Interviewer: The target is a DUF3906 family protein from Alicyclobacillaceae: MFLYRLEASGQGFPPLSVIVLAESDEQAFLHAQAQIERDFLGSIAIQEFVLVQKKPVVAGQAYTVEKRLDQEEG

The starting binder is a nanobody, numbered sequentially along its chain: QVQLQESGGGSVQPGGSLTLSCAASGYTSSIYIMGWFRQAPGKENEGVAAIGIDTGSTTYADSVKGRFTISRDNAKDTVYLRMNSLKPEDTAIYYCASLTRKGSPTSFRNYWGQGTQVTVSS

Structure prediction before any mutation:
């Protein structure tokens, strides 16, 4: 079991960090892609993923994820 | 550049079987993962199954475990989804997708096919 952080970009949704628990890269892909599709209304097109972090799940593990800043460049 | 073409969709009765195919073409040596997703009208998109192209490692949604099998034929750059014991709830458009390496070990391009309809009529 791993804690994944992915970054996803495409059309119809803002750039995202996606946090997912998965047993493998295959499972992480399946879960992350489906979750983005569920969270955004309308037609979306996921175009890229970046695997940013992958850590074994142990007590005390955490990620910091920067809050999305709509309409800002920084 | 990768193009994906699904085939094998159709209509079957409950309890029936179908095998979907997804043929990849173009720069297929960079494909890392291929998977199947489905969407029924008025329902959310669902990840169904995925396979690691180099490793053969597979994963399945709980809703299809024991009924569906994903497999690969790397010589033909083709992935299959064998669907057995089909239920009306499996009715959906099934999409093939790939995660393809984009010049670095952690960056991937996501490609999608056009979808193939599977209908399980009650």
């Amino acid at each position: 079991m791993f804690l994944y952080r992915l970054e996803a970009s495409g059309q119809g949704f803002p750039p995202l960090s996606v946090i997912v628990l998965a047993e493998s890269d295959e499972q992480a892909f399946l879960h992350a892609q489906a979750q983005i599709e569920r969270d955004f209304l309308g037609s979306i097109a996921i175009q890229e993923f970046v695997l940013v972090q992958k850590k074994p799940v142990v007590a005390g593990q955490a990620y910091t994820v920067e809050k999305r800043l709509d309409q800002e460049e920084g | 550049q990768v193009q994906l073409q699904e085939s094998g969709g159709g209509s079957v009765q409950p309890g029936g079987s179908l095998t979907l195919s997804c043929a990849a073409s173009g720069y297929t040596s960079s494909i890392y993962i291929m998977g199947w997703f489905r969407q029924a009208p008025g329902k959310e998109n669902e990840g169904v199954a995925a396979i690691g192209i180099d490793t053969g490692s597979t994963t399945y949604a709980d809703s299809v475990k024991g009924r569906f099998t994903i497999s690969r034929d790397n010589a033909k750059d083709t992935v299959y989804l064998r669907m057995n014991s089909l239920k009306p709830e499996d009715t959906a458009i099934y999409y093939c997708a790939s995660l393809t390496r984009k010049g670095s070990p952690t960056s991937f391009r996501n490609y999608w096919g056009q979808g193939t309809q599977v209908t399980v009529s009650s």

Designer: All structures and binding effects here are inferred by computation rather than measured.

Interviewer: The first design makes the binder replacements S57R in CDR2 and S107E in CDR3. S57 only grazes target E26, and S107 brushes target F49 and V50. Is binding tightened or loosened?

Designer: Tightened, by the look of the prediction, so this becomes the running best. R57 forms a salt bridge with target E26, and E107 rests against target V50. Pairing opposite charges probably helps, though neither replacement is tested alone.

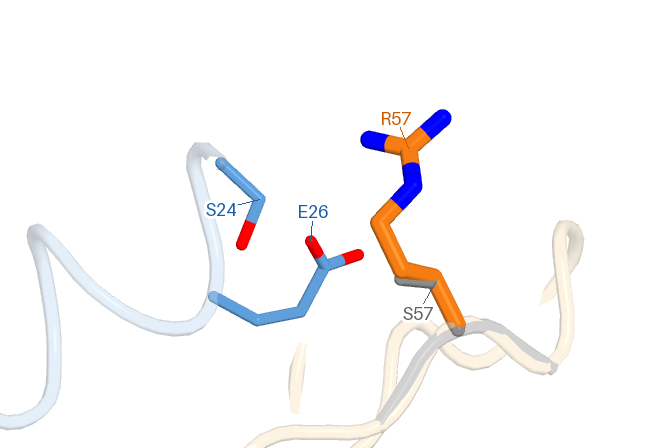
S57R beside target S24 and E26, with the old side chain gray, the new one orange and target residues blue. Here and below, any dashes link polar atoms that lie close in one sampled model; only those that persist from model to model count as bonds in the text.

Interviewer: In CDR3, S98 skims target F29, while K102 forms a salt bridge with target E48. Does binding survive S98Y and K102S intact?

Designer: No, it is predicted to weaken, and both are dropped. Y98 hardly reaches target F29 and F49, and S102 only brushes target V50 and L51. Binder A50 gains contact with target L30, but that probably cannot repay the lost salt bridge.

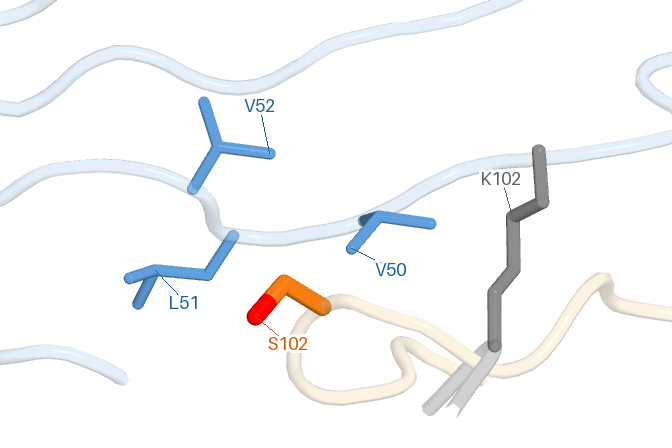
K102S near target V50, L51 and V52, with the old binder laid onto the new pose.

Interviewer: In CDR1, Y32 hydrogen-bonds to target D25, and I33 lies against target D25, E26 and F29. In CDR3, F108 pairs backbones with target F49. If the binder carried Y32F, I33V and F108Y, would binding get stronger?

Designer: No, it is expected to weaken greatly, so the running best stands. No reliable pose emerges. Removing the Y32 hydroxyl and shortening I33 may loosen the hold on the target's helix, but F108Y could also contribute.

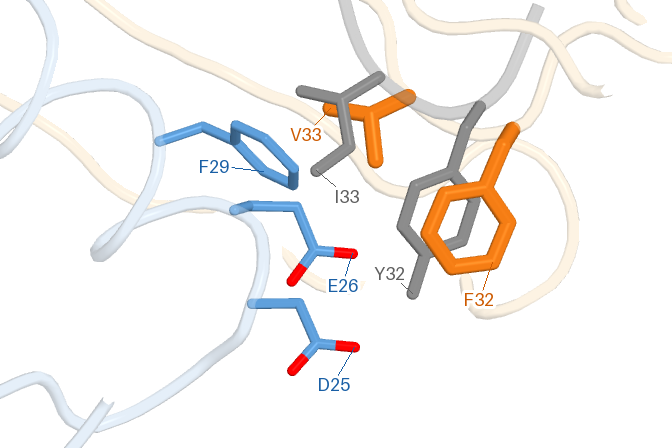
I33V and Y32F with target D25, E26 and F29.

Interviewer: I33Y enlarges that same CDR1 residue, and I51R replaces a CDR2 residue that scarcely meets target E26. Predict the direction in which they shift affinity.

Designer: Steeply downward, the predictions say, and neither is kept. The binder cannot be placed with confidence. Tyrosine may crowd the target's helix, or arginine may disturb a position that usually faces the nanobody's core.

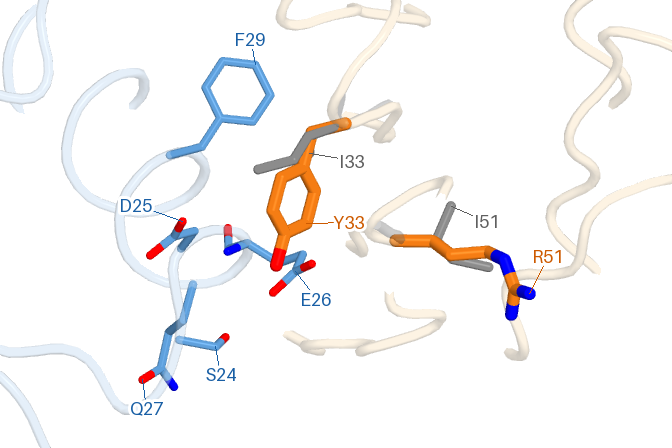
I33Y and I51R laid onto the earlier design's pose, near target D25, E26 and F29.

Interviewer: Next come A50Y, F108W and R109K. In CDR2, A50 touches target E26. In CDR3, F108 pairs with target F49, and R109 makes a salt bridge to target E48. Where does this design stand relative to the running best?

Designer: Far behind in predicted binding, so it is set aside. There is no dependable pose to explain why. Lysine keeps the positive charge, so I suspect the added bulk at 50 or 108.

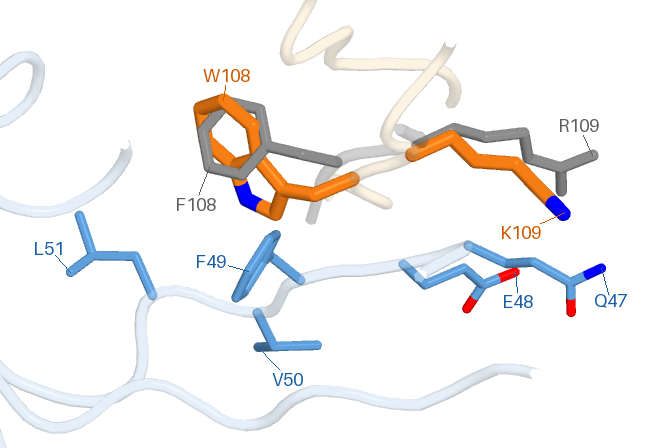
F108W and R109K laid onto the earlier design's pose, along target Q47 to L51.

Interviewer: In CDR2, I51 grazes target E26, and the G52 backbone hydrogen-bonds to it. With I51Y and G52R, is binding tightened or loosened?

Designer: Greatly loosened, going by the prediction, and neither carries forward. The complex has no clear arrangement. Arginine might seem suited to a nearby glutamate, but glycine's lack of a side chain may be what lets this backbone approach.

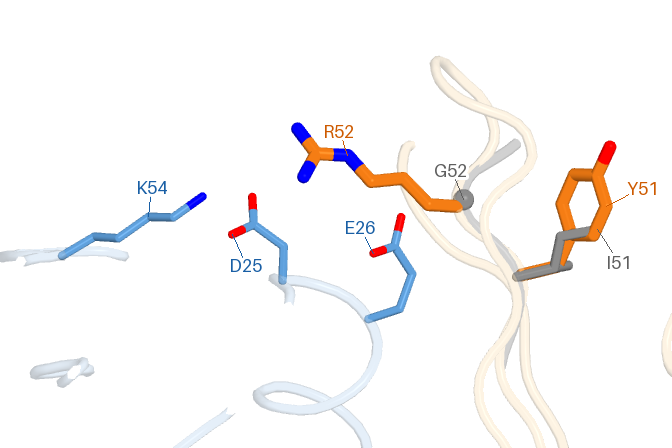
G52R and I51Y laid onto the earlier design's pose, with target D25, E26 and K54.

Interviewer: Binder I51 is marginal to the interface, but T59 in CDR2 meets target E26 and Q27, and T106 in CDR3 touches target L51 and pairs with its backbone. Does binding survive I51A, T59V and T106V intact?

Designer: No, computed binding weakens sharply, leaving the running best unchanged. The new contacts cannot be trusted. The valines keep threonine's shape but lose its hydroxyl, while alanine may leave a cavity beneath CDR2. Any of these could matter.

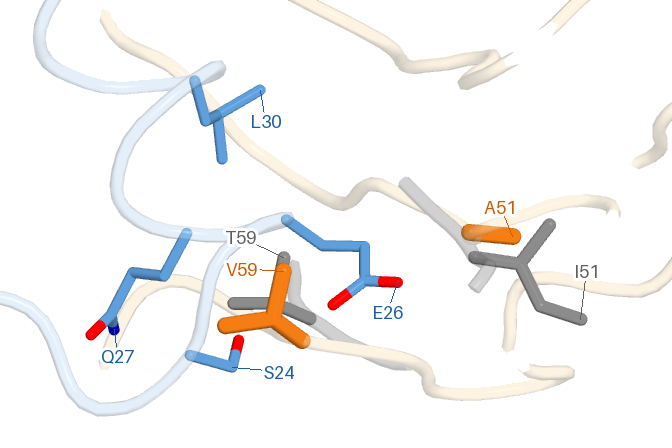
T59V and I51A with target S24, E26, Q27 and L30.

Interviewer: Binder R57 has its salt bridge to target E26, and T106 its backbone bond to target L51. With R57A and T106P, would binding get stronger?

Designer: No, it is predicted to become much weaker, and both are discarded. No convincing pose remains. Alanine cannot make the salt bridge, and proline, lacking an amide hydrogen, may disrupt pairing with the target's strand.

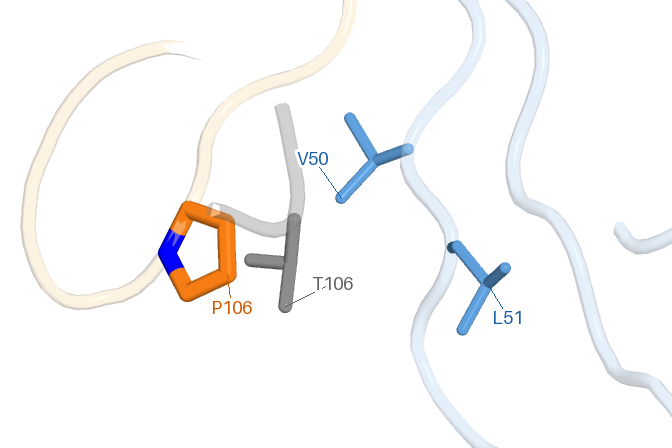
T106P beside target V50 and L51.

Interviewer: In CDR3, R109 pairs its charge with target E48. N110 contacts target I46, Q47 and F49, sharing a backbone bond with Q47. Which way do R109Q and N110V shift affinity?

Designer: Upward; predicted affinity rises, making this the running best. Q109 trades the salt bridge for a hydrogen bond to the backbone of target Q47. V110 keeps its backbone bond and nestles against target F29, I46 and Q47. Binder W112 gains contact with target A45 and a hydrogen bond to the backbone of I46. Binder A50 meets target L30, while K102 loses its packing against target E48. Valine favors strands and plausibly suits this hydrophobic patch, though Q109 may share the credit.

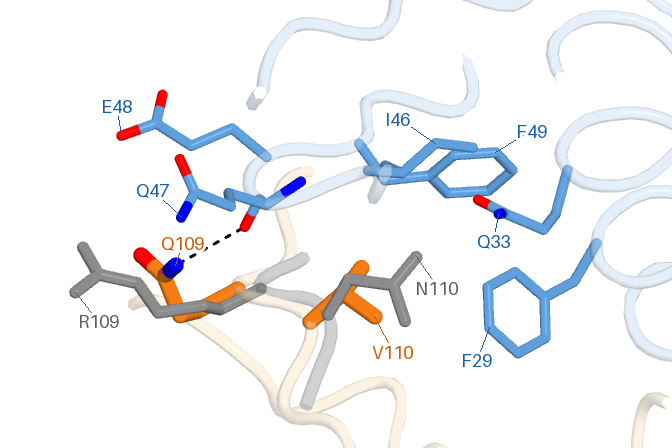
N110V and R109Q with target F29, Q33 and I46 to F49.

Interviewer: Binder R57 now touches target S24 as well as E26, L99 in CDR3 lies against target F29 and F49, and V110 occupies that patch. Where does a design with R57I, L99I and V110S stand?

Designer: Far behind the running best, as modelled, so it goes no further. The pose shifts. I99 keeps both aromatic partners, but I57 touches target E26 without a salt bridge, and S110 holds only target Q47. Binder F37, A50 and T106 also lose packing. Giving up both charge pairing and hydrophobic contact is the likely cost.

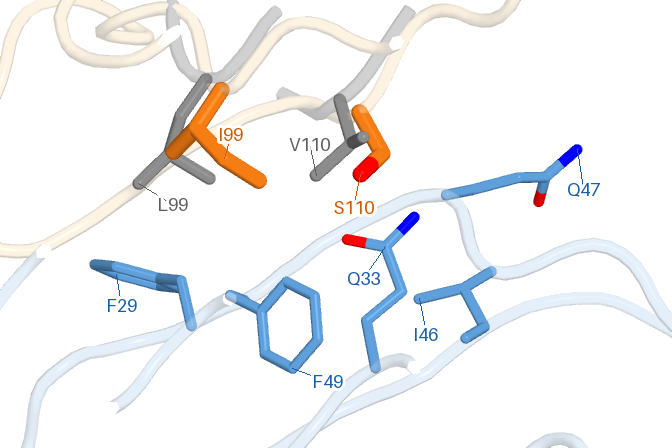
V110S and L99I with target F29, Q33, I46, Q47 and F49.

Interviewer: Binder Y32 still hydrogen-bonds to target D25, and I33 sits against target D25 and E26. Do Y32P and I33S tighten or loosen binding?

Designer: They loosen it severely in the prediction, and the running best stays. Without a credible pose, I can only infer that proline sacrifices the hydrogen bond and constrains CDR1, while serine offers too little surface.

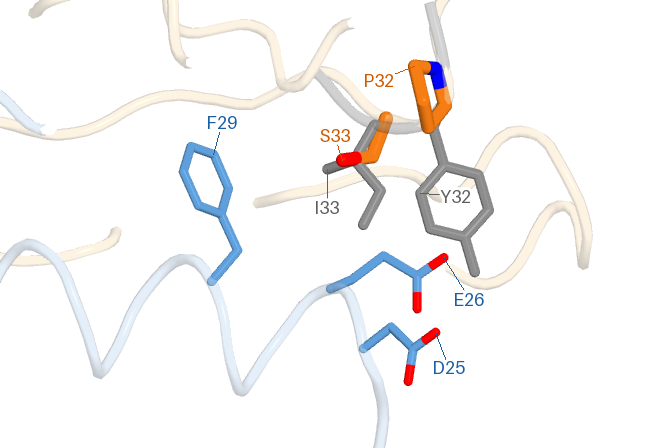
I33S and Y32P laid onto the earlier design's pose, near target D25, E26 and F29.

Interviewer: Binder T106 leans on target L51, and V110 on target F29, I46 and Q47. Does binding survive T106Y and V110M intact?

Designer: No, modelled binding weakens, so the pair is dropped. Y106 keeps the backbone bond to target L51 but loses the packing. M110 additionally reaches target F49, while binder W112 loses target A45. The longer methionine may nudge its neighbors out of place.

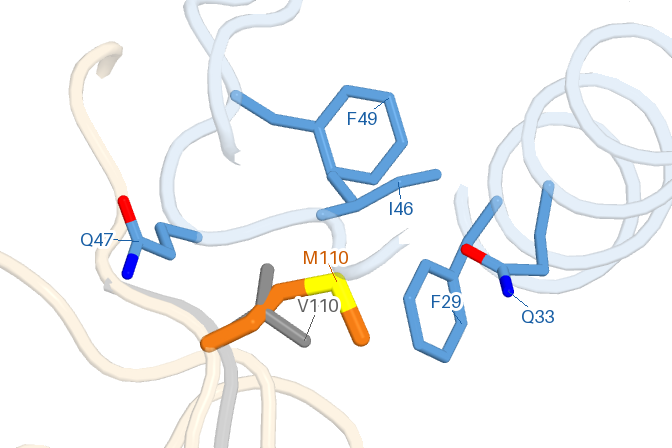
V110M among target F29, Q33, I46, Q47 and F49.

Interviewer: Binder R57 bridges to target E26, and F108 now rests against target F49 and L51. If the binder carried R57D and F108W, would it bind more strongly?

Designer: No, a large weakening is predicted, and neither is kept. W108 retains the phenylalanine's contacts, but D57 puts a negative charge near target E26. The pose moves, separating binder V110 from target F29 and binder W112 from target A45. Repulsion is a likely cause, possibly compounded by tryptophan's bulk.

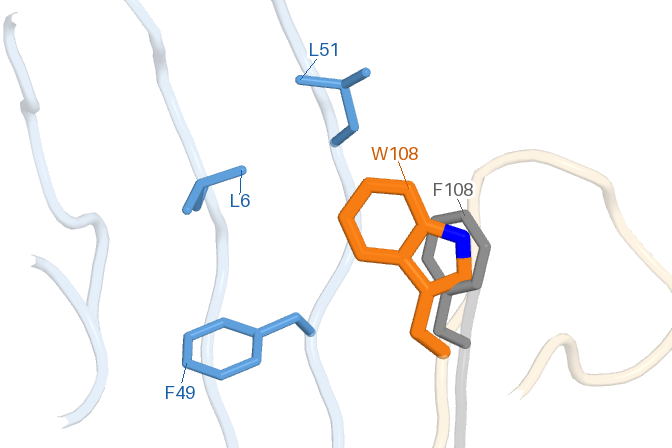
F108W beside target L6, F49 and L51.

Interviewer: Y32R, F108Y and V110L change the binder's partners for target D25, for F49 and L51, and for the patch around I46, respectively. Predict the direction of affinity.

Designer: Downward; computed affinity drops a long way, and the running best holds. No trustworthy pose identifies the cause. Arginine may not reproduce tyrosine's fit, and the larger CDR3 residues may crowd the target's strand.

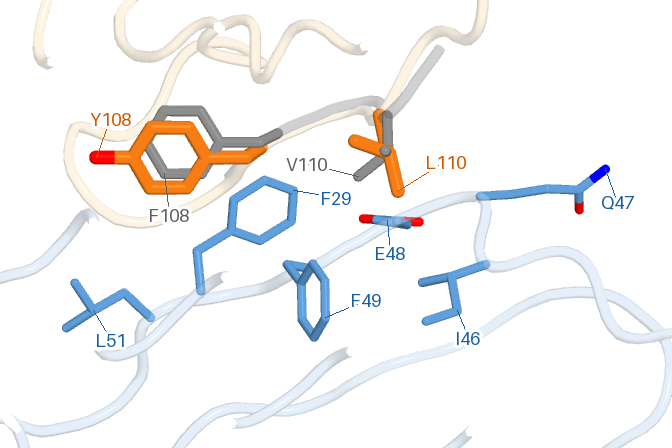
V110L and F108Y with target F29, I46, F49 and L51.

Interviewer: In CDR2, T55 only brushes target E26, while binder V110 contacts target F29, I46 and Q47. Where do T55N and V110Y leave binding relative to the running best?

Designer: Far behind, by prediction, so both are left out. N55 remains peripheral. Y110 adds contact with target F49 and a hydrogen bond to target Q33, and binder K102 regains packing against target E48. However, binder W112 loses both target A45 and its bond to I46. A large residue at 110 seems to gain contacts at its neighbor's expense.

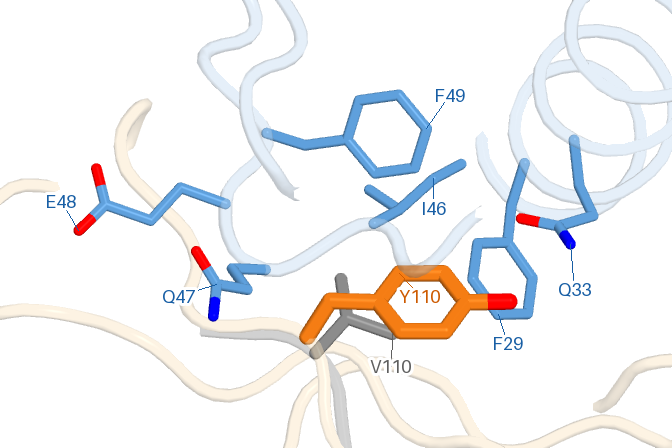
V110Y with target F29, Q33 and I46 to F49.

Interviewer: In CDR3, S98 has no stable target contact, T106 touches and pairs with target L51, and E107 rests on target V50. With S98L, T106Y and E107S, is binding tightened or loosened?

Designer: Tightened, according to the prediction, and all three enter the running best. Y106 both touches and pairs with target L51, S107 only skims target F49 and V50, and binder W112 gains target F29. L98 still makes no lasting contact. It might help shape the loop, but the contacts do not clearly explain the gain.

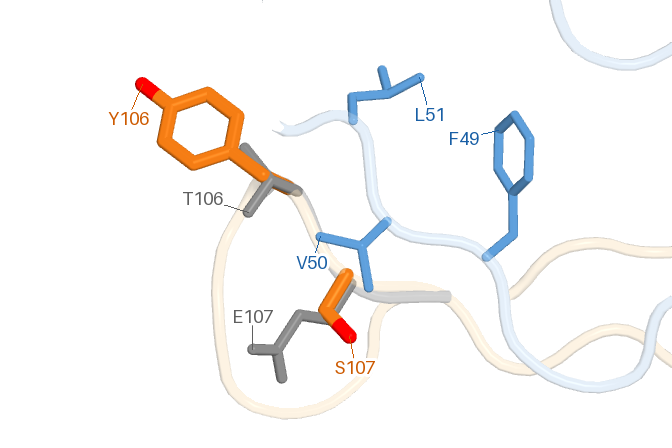
T106Y and E107S beside target F49, V50 and L51.

Interviewer: Which design is best overall?

Designer: That one, predicted to bind far better than the start. It carries S57R, S98L, T106Y, R109Q and N110V, with 107 back to serine: QVQLQESGGGSVQPGGSLTLSCAASGYTSSIYIMGWFRQAPGKENEGVAAIGIDTGRTTYADSVKGRFTISRDNAKDTVYLRMNSLKPEDTAIYYCALLTRKGSPYSFQVYWGQGTQVTVSS

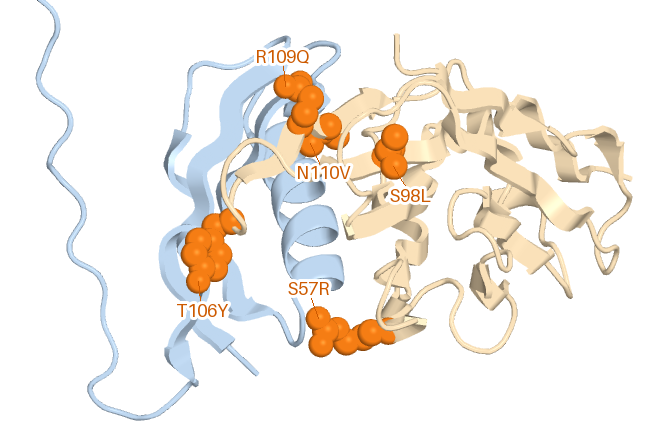
The whole final complex, with the target pale blue, the binder pale orange and side chains that differ from the start as orange spheres.

Interviewer: What does this target want from a binder?

Designer: Replacements always come in groups here, so individual preferences are inferences. At the target's acidic D25 and E26, the predictions favor binder Y32 for hydrogen bonding, I33 for packing, a tiny G52 and a positive R57, with A50, I51 and T59 retained.

Along the target's strand, they favor backbone pairing from binder 106, 108 and 110 to target L51, F49 and Q47. Threonine or tyrosine serves at 106, phenylalanine at 108 and compact valine at 110. Binder K102 supplies a salt bridge to target E48, while 109 can be neutral glutamine. Binder F37, L99, V110 and W112 surround target F29 with hydrophobic surface.

The predictions disfavor designs that remove or reverse the charge at 57, remove it at 102, alter 32, 33 or 51, put proline at 106, or enlarge 50, 52 or 108. At 110, they favor valine over both serine and larger side chains, whose extra contacts can coincide with losses at W112.